# Mutating a minibinder against a Megasphaera DUF2922 protein

The starting design was a 94-residue minibinder that laid its first helix across a DUF2922 domain-containing protein from Megasphaera.

Starting design: SEEDKEERAIQAILIAAQLPVQILANNKGVNAKKAKKFGMKLLDEGVEEYPDSKKLKKNSKKIKKAFDKVVKKKEKGGDDDDEIDIDFDFDEDD

Target: MNKITSTLQIALATETGKCVRYSLKKPKNDLTKQAVEEGVKTLLEAKIFAVDGHDLMTLKEAIMVRRTVEPIA

All structures and outcomes here were computed from models of the interface, not measured.

On the binder's first helix, A12 and A16 faced the target helix around A35 and G39. Binder I15, L19, P20 and I23 covered a hydrophobic surface between that helix and the target's strands, while F38, from the second helix, lay against target I48 and F49. The binder's acidic tail ran past target K25, K26 and K28. Each candidate was compared with the parent sequence, the best design up to that point.

## R8L/I15L/A16D

R8L/I15L/A16D was predicted to bind far more loosely than the parent sequence. Binder A16 had sat against target G39 and T42, and aspartate put a charge beside G39 and L43, where it would probably be costly to bury. Binder L15 kept target V36 but lost L24 and L31, and position 8 only grazed the target. Any of these could have contributed.

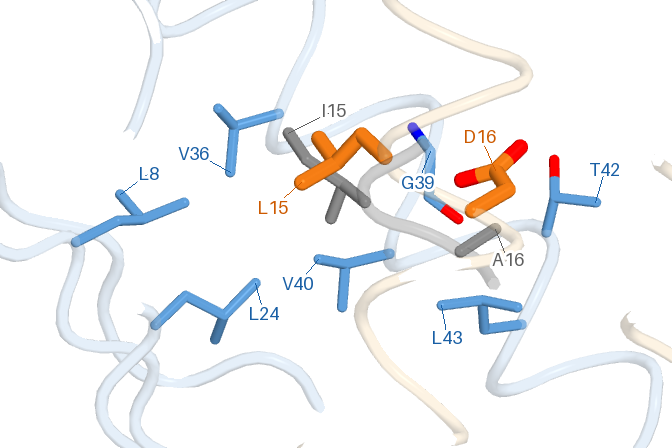
Binder I15L and A16D near target V36, G39, T42 and L43, with old side chains gray, new ones orange and target residues blue. Dashes in these pictures mark polar contacts in a single prediction; some don't hold up in repeat predictions, and the text doesn't count them.

## N27H

In the N27H variant, predicted recognition of the target was intact. Histidine kept the asparagine's hydrogen bond to target Y22 and added packing against V20, Y22 and V51. The extra contact brought no clear benefit, so the starting design remained the parent.

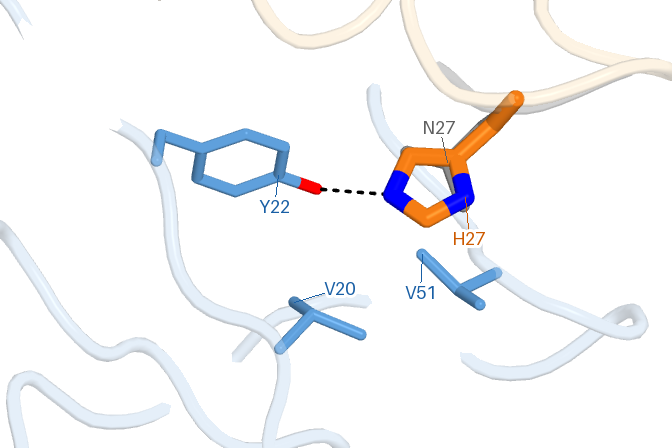
Binder N27H with target V20, Y22 and V51.

## A12S/A16P/D89N

The sequence containing A12S/A16P/D89N bound much more loosely in the model. Serine weakened binder position 12's fit against target A35 and E38, and P16 kept target G39 but lost T42. Proline also lacks the amide hydrogen a helix needs, so it may have distorted the backbone. Binder position 89 had no persistent contact either way, making the former alanines the likelier culprits.

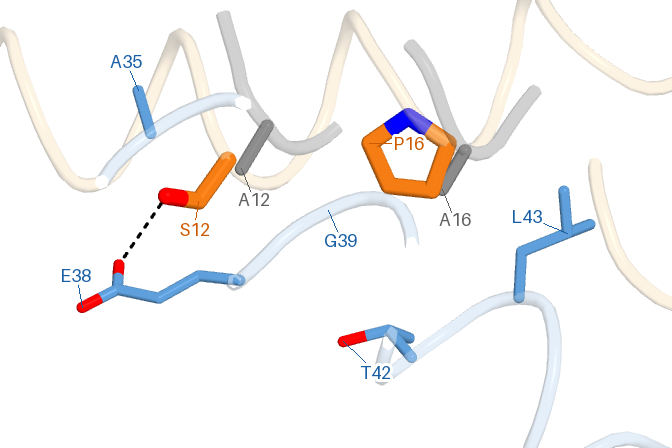
Binder A12S and A16P opposite target A35, E38, G39 and T42.

## A12L

Carrying A12L, the binder was severely impaired in predicted binding. Its alanine had fitted against target A35 and E38, but with leucine the model could not settle on a reliable binding arrangement. I infer that the helices approached too closely here to admit a large side chain.

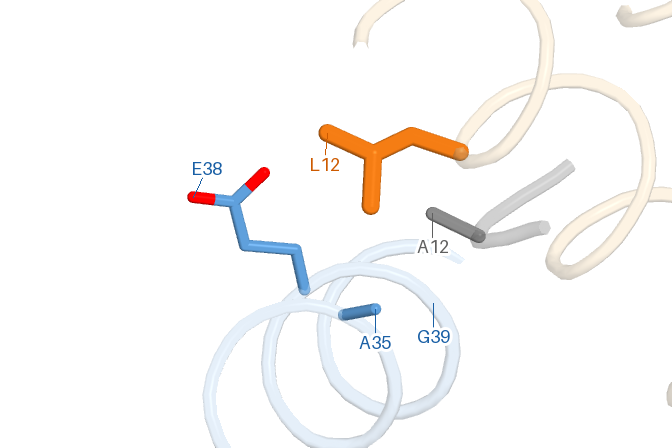
Binder A12L with target A35, E38 and G39.

## K72A/D85E/F88I

K72A/D85E/F88I left expected binding on par with the parent sequence. In the binder's tail, E85 lost the aspartate's salt bridge to target K25, and I88 only brushed the strand and loop where phenylalanine had rested on target L24, K26 and P27. Binder position 72 lay off the interface. These tail contacts seemed dispensable, and the parent was unchanged.

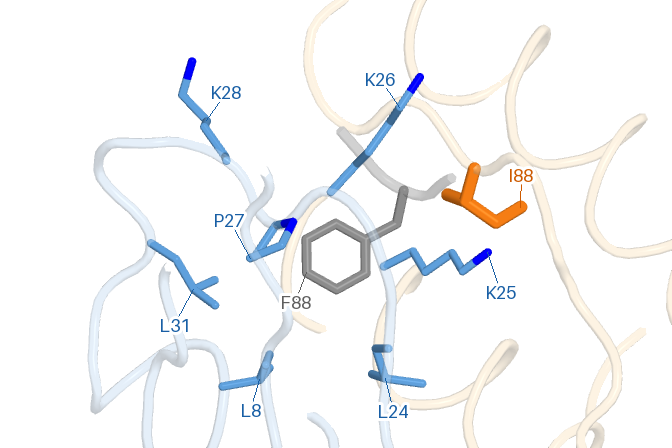
Binder F88I beside target L24, K25, K26 and P27.

## Q22M

Modelled recognition was preserved in the Q22M variant. Binder Q22 had leaned on target Y22, and methionine did the same while also reaching L24. This position apparently accepted either a polar or a nonpolar chain, and glutamine stayed.

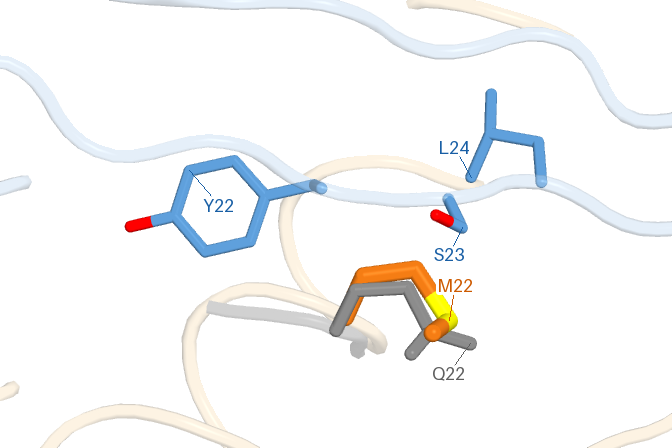
Binder Q22M with target Y22, S23 and L24.

## Q11D/N27H/E92W

The sequence containing Q11D/N27H/E92W was predicted to bind more tightly, and it became the parent. Binder D11 retained the glutamine's contact with target L31 and added a salt bridge to K28. In the tail, where E92 had made no lasting contact, tryptophan lay against target P27 and K28 and hydrogen-bonded to the K26 backbone. Binder H27 repeated its earlier contacts. Since N27H alone had been neutral, the gain probably involved D11, W92 or both.

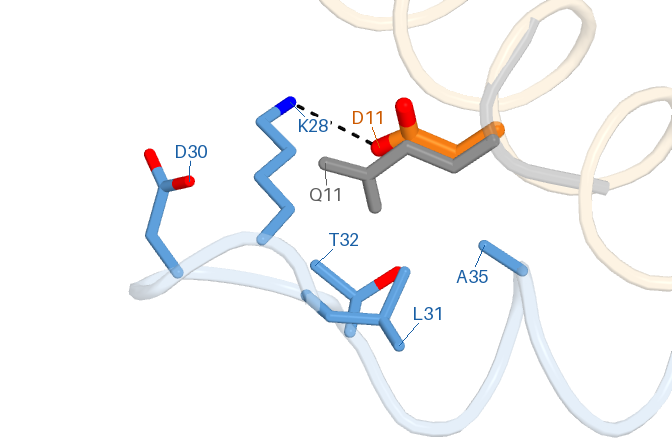
Binder Q11D near target K28, D30 and L31.

## R8Q/F38I/K55L

With R8Q/F38I/K55L, the binder's computed binding was impaired. Binder F38 had spanned target T42, L43, A46, I48 and F49, whereas isoleucine reached only I48. Binder Q8 traded a hydrogen bond to target Q34 for one to E38, and K55L removed a positive charge near target K28, which ought to have helped. Losing the aromatic ring is the most plausible cause, though it was not tested alone.

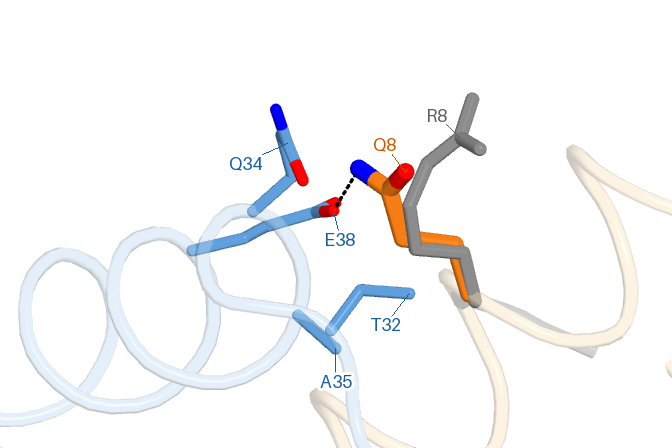
Binder R8Q with target Q34, A35 and E38.

## D85V

D85V was likely level with the parent sequence in predicted affinity, and was not kept. Valine abolished the binder's salt bridge to target K25, again suggesting that this ion pair was worth little, perhaps because water competed for both charges.

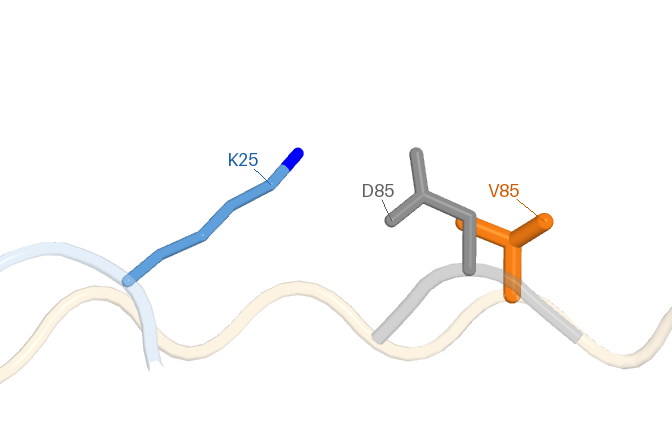
Binder D85V and target K25.

## R8N/F38W/D89G

In the R8N/F38W/D89G variant, modelled recognition held steady, so the parent stood. Unlike isoleucine, binder W38 covered the same target patch as phenylalanine, consistent with a need for a broad aromatic face. Binder N8 hydrogen-bonded to target T32 instead of Q34, and position 89 remained marginal near target K26.

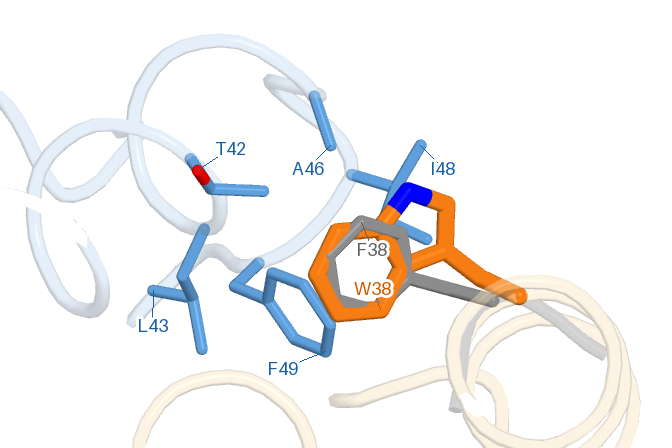
Binder F38W against target T42, L43, A46, I48 and F49.

## F90M

The F90M sequence bound more tightly in the prediction and was carried forward as the parent. Its own contacts do not explain this, since both residues merely skimmed the target near K26. Elsewhere, binder Q22 gained a hydrogen bond to the target S23 backbone and binder D87 settled against target K25, so the effect may have been indirect.

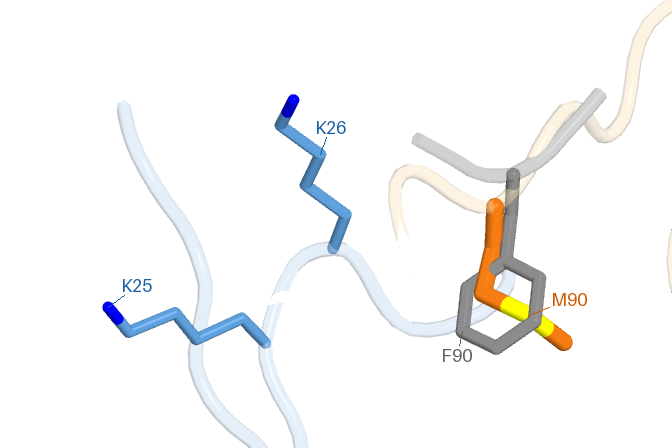
Binder F90M near target K25 and K26.

## R8T/I15L/I23V

Carrying R8T/I15L/I23V, the binder was predicted to be weaker than its new parent. Shortening binder I23 to valine kept target Y22 and F49 but lost L43. Binder I15 had lightly touched a broad hydrophobic pocket, while leucine settled on target V36, and binder T8 still met target Q34. Binder L19 also lost target I10 and Y22. New hydrogen bonds from binder Q18 to the target backbone evidently did not compensate.

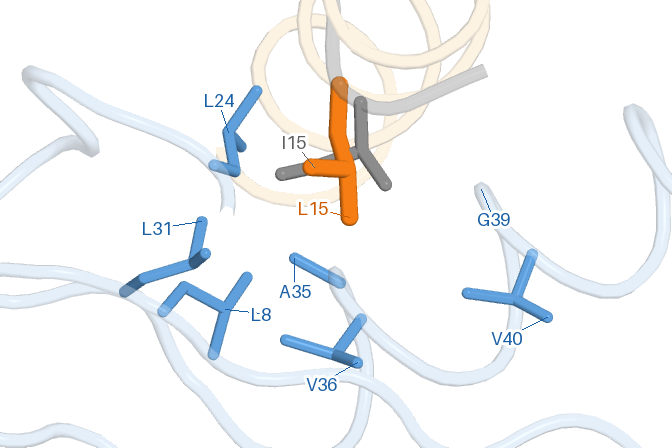
Binder I15L among target L8, L24, L31 and V36.

## I15L

I15L alone gave looser expected binding than the parent sequence. Leucine actually made firmer contact than isoleucine with target L8, L31 and V36, but binder L19 and Q22 both came off target Y22. The differently branched side chain may have shifted the helix, improving local packing at its neighbours' expense.

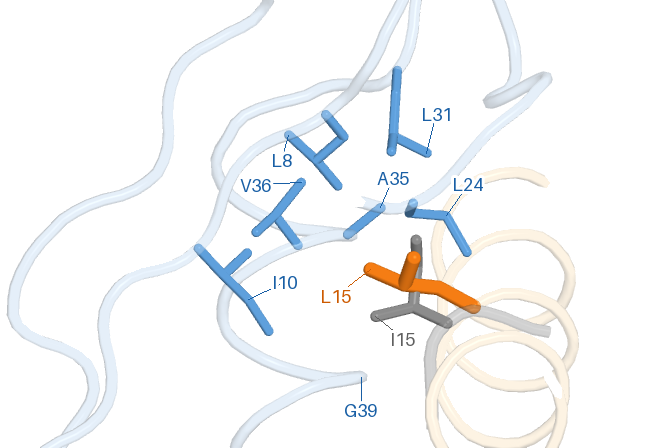
Binder I15L with target L8, I10, L31 and V36.

## I23V

Predicted recognition was also poorer in the I23V variant. Binder position 23 again lost target L43, and binder L19 lost target Y22. Valine is just one carbon shorter than isoleucine, so that extra reach probably completed the hydrophobic packing.

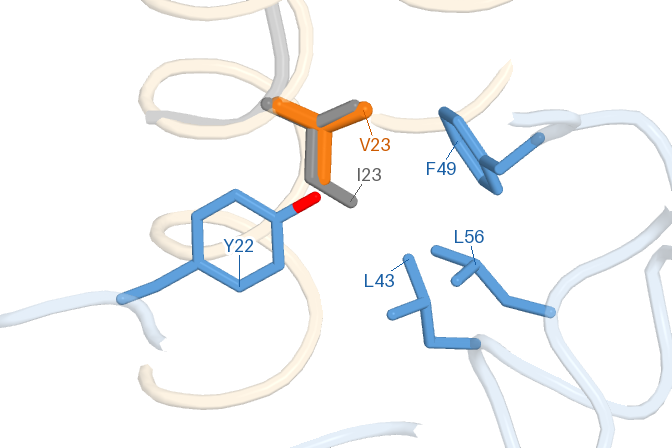
Binder I23V with target Y22, L43 and F49.

## D11Q/K41N/D85E

The sequence containing D11Q/K41N/D85E bound with essentially unchanged tightness in the model, and was not adopted. Binder Q11 gave up the salt bridge to target K28 but still touched K28 and L31, while binder positions 41 and 85 made no stable contact. This hints that W92 mattered more than D11 in the earlier gain, although firmer packing by binder I15 here could have masked a loss.

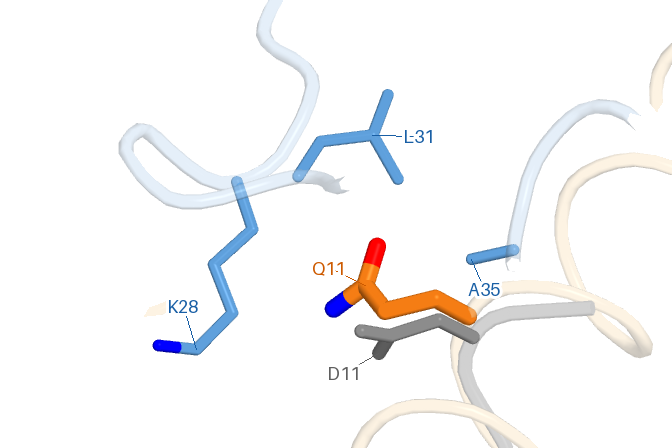
Binder D11Q beside target K28 and L31.

## E7R/I15F/D89Y

With E7R/I15F/D89Y, the binder's computed affinity fell sharply. Binder E7 and D89 lost their salt bridges to target K28 and K26, respectively, and binder D11's bridge to K28 went too. Arginine would be unwelcome beside these lysines. Binder F15 pressed against target L8, L24, L31 and V36, but binder A16 lost target T42, as though the ring had wedged the helices apart. Charge and bulk could not be disentangled.

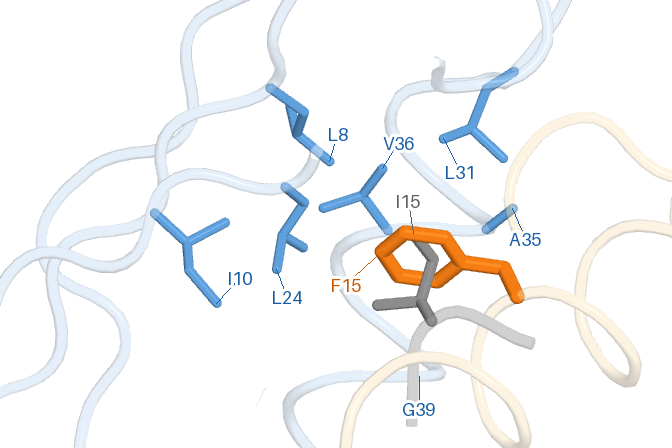
Binder I15F among target L8, L24, L31 and V36.

## A12N

A12N was predicted to bind far more loosely than the parent sequence. Asparagine gained a hydrogen bond to target E38 but lost the alanine's contact with A35, and binder L42 came away from target T42. As with leucine, the side chain was probably too large for the gap.

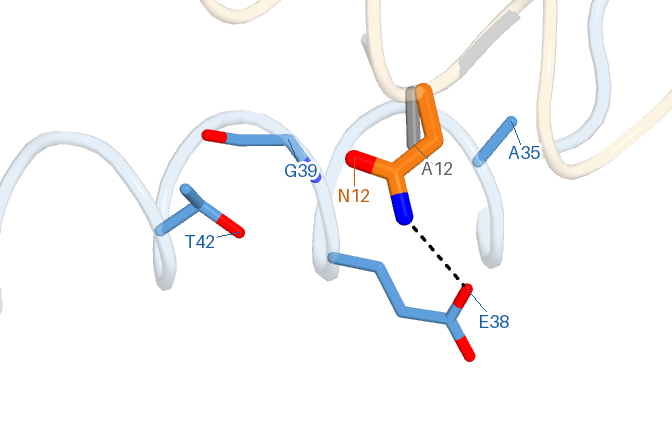
Binder A12N opposite target A35, E38 and G39.

## H27E

In the H27E variant, modelled recognition was intact, and histidine was retained. Glutamate lost target V20 but kept V51 and the hydrogen bond to Y22. Asparagine, histidine and glutamate had all formed that bond, which may explain their interchangeability.

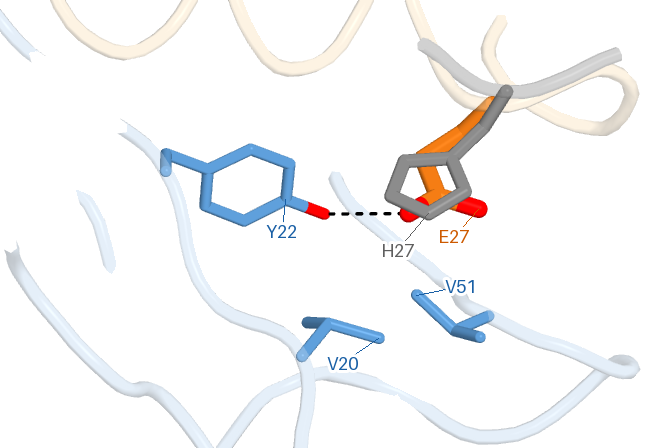
Binder H27E with target V20, Y22 and V51.

## The resulting design and what the target wants

The best design carried Q11D/N27H/F90M/E92W. It was predicted to bind better than the start, with a confidently modelled interface.

Final design: SEEDKEERAIDAILIAAQLPVQILANHKGVNAKKAKKFGMKLLDEGVEEYPDSKKLKKNSKKIKKAFDKVVKKKEKGGDDDDEIDIDFDMDWDD

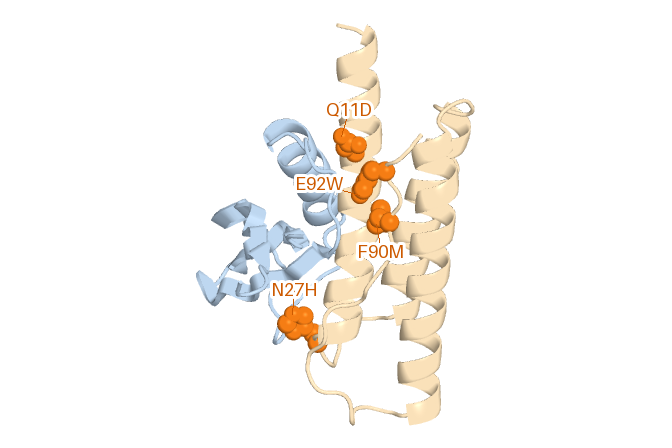
The whole final complex, with the target pale blue, the binder pale orange and side chains differing from the start as orange spheres.

The predictions favor a close, mostly hydrophobic fit along the binder's first helix. Alanine suited binder positions 12 and 16, opposite target A35 and G39; every candidate replacing either fared much worse, although position 16 was never changed alone. Isoleucine was preferred at binder positions 15 and 23, where even conservative substitutions carried a cost. Binder L19 and P20, never mutated, completed the packing around target Y22, L43 and F49, and a broad aromatic side chain appeared best at binder position 38.

Around this core, the models accepted varied hydrogen-bonding partners for target Y22 at binder position 27, and tolerated changes at positions 22, 85 and 88. Near the target's K26 to K28 loop, they favored methionine at binder position 90 and, less certainly, tryptophan at 92 and an acid at 7. They argue against bulk, charge or proline where the helices meet, and against gaining a local contact at the price of the surrounding packing.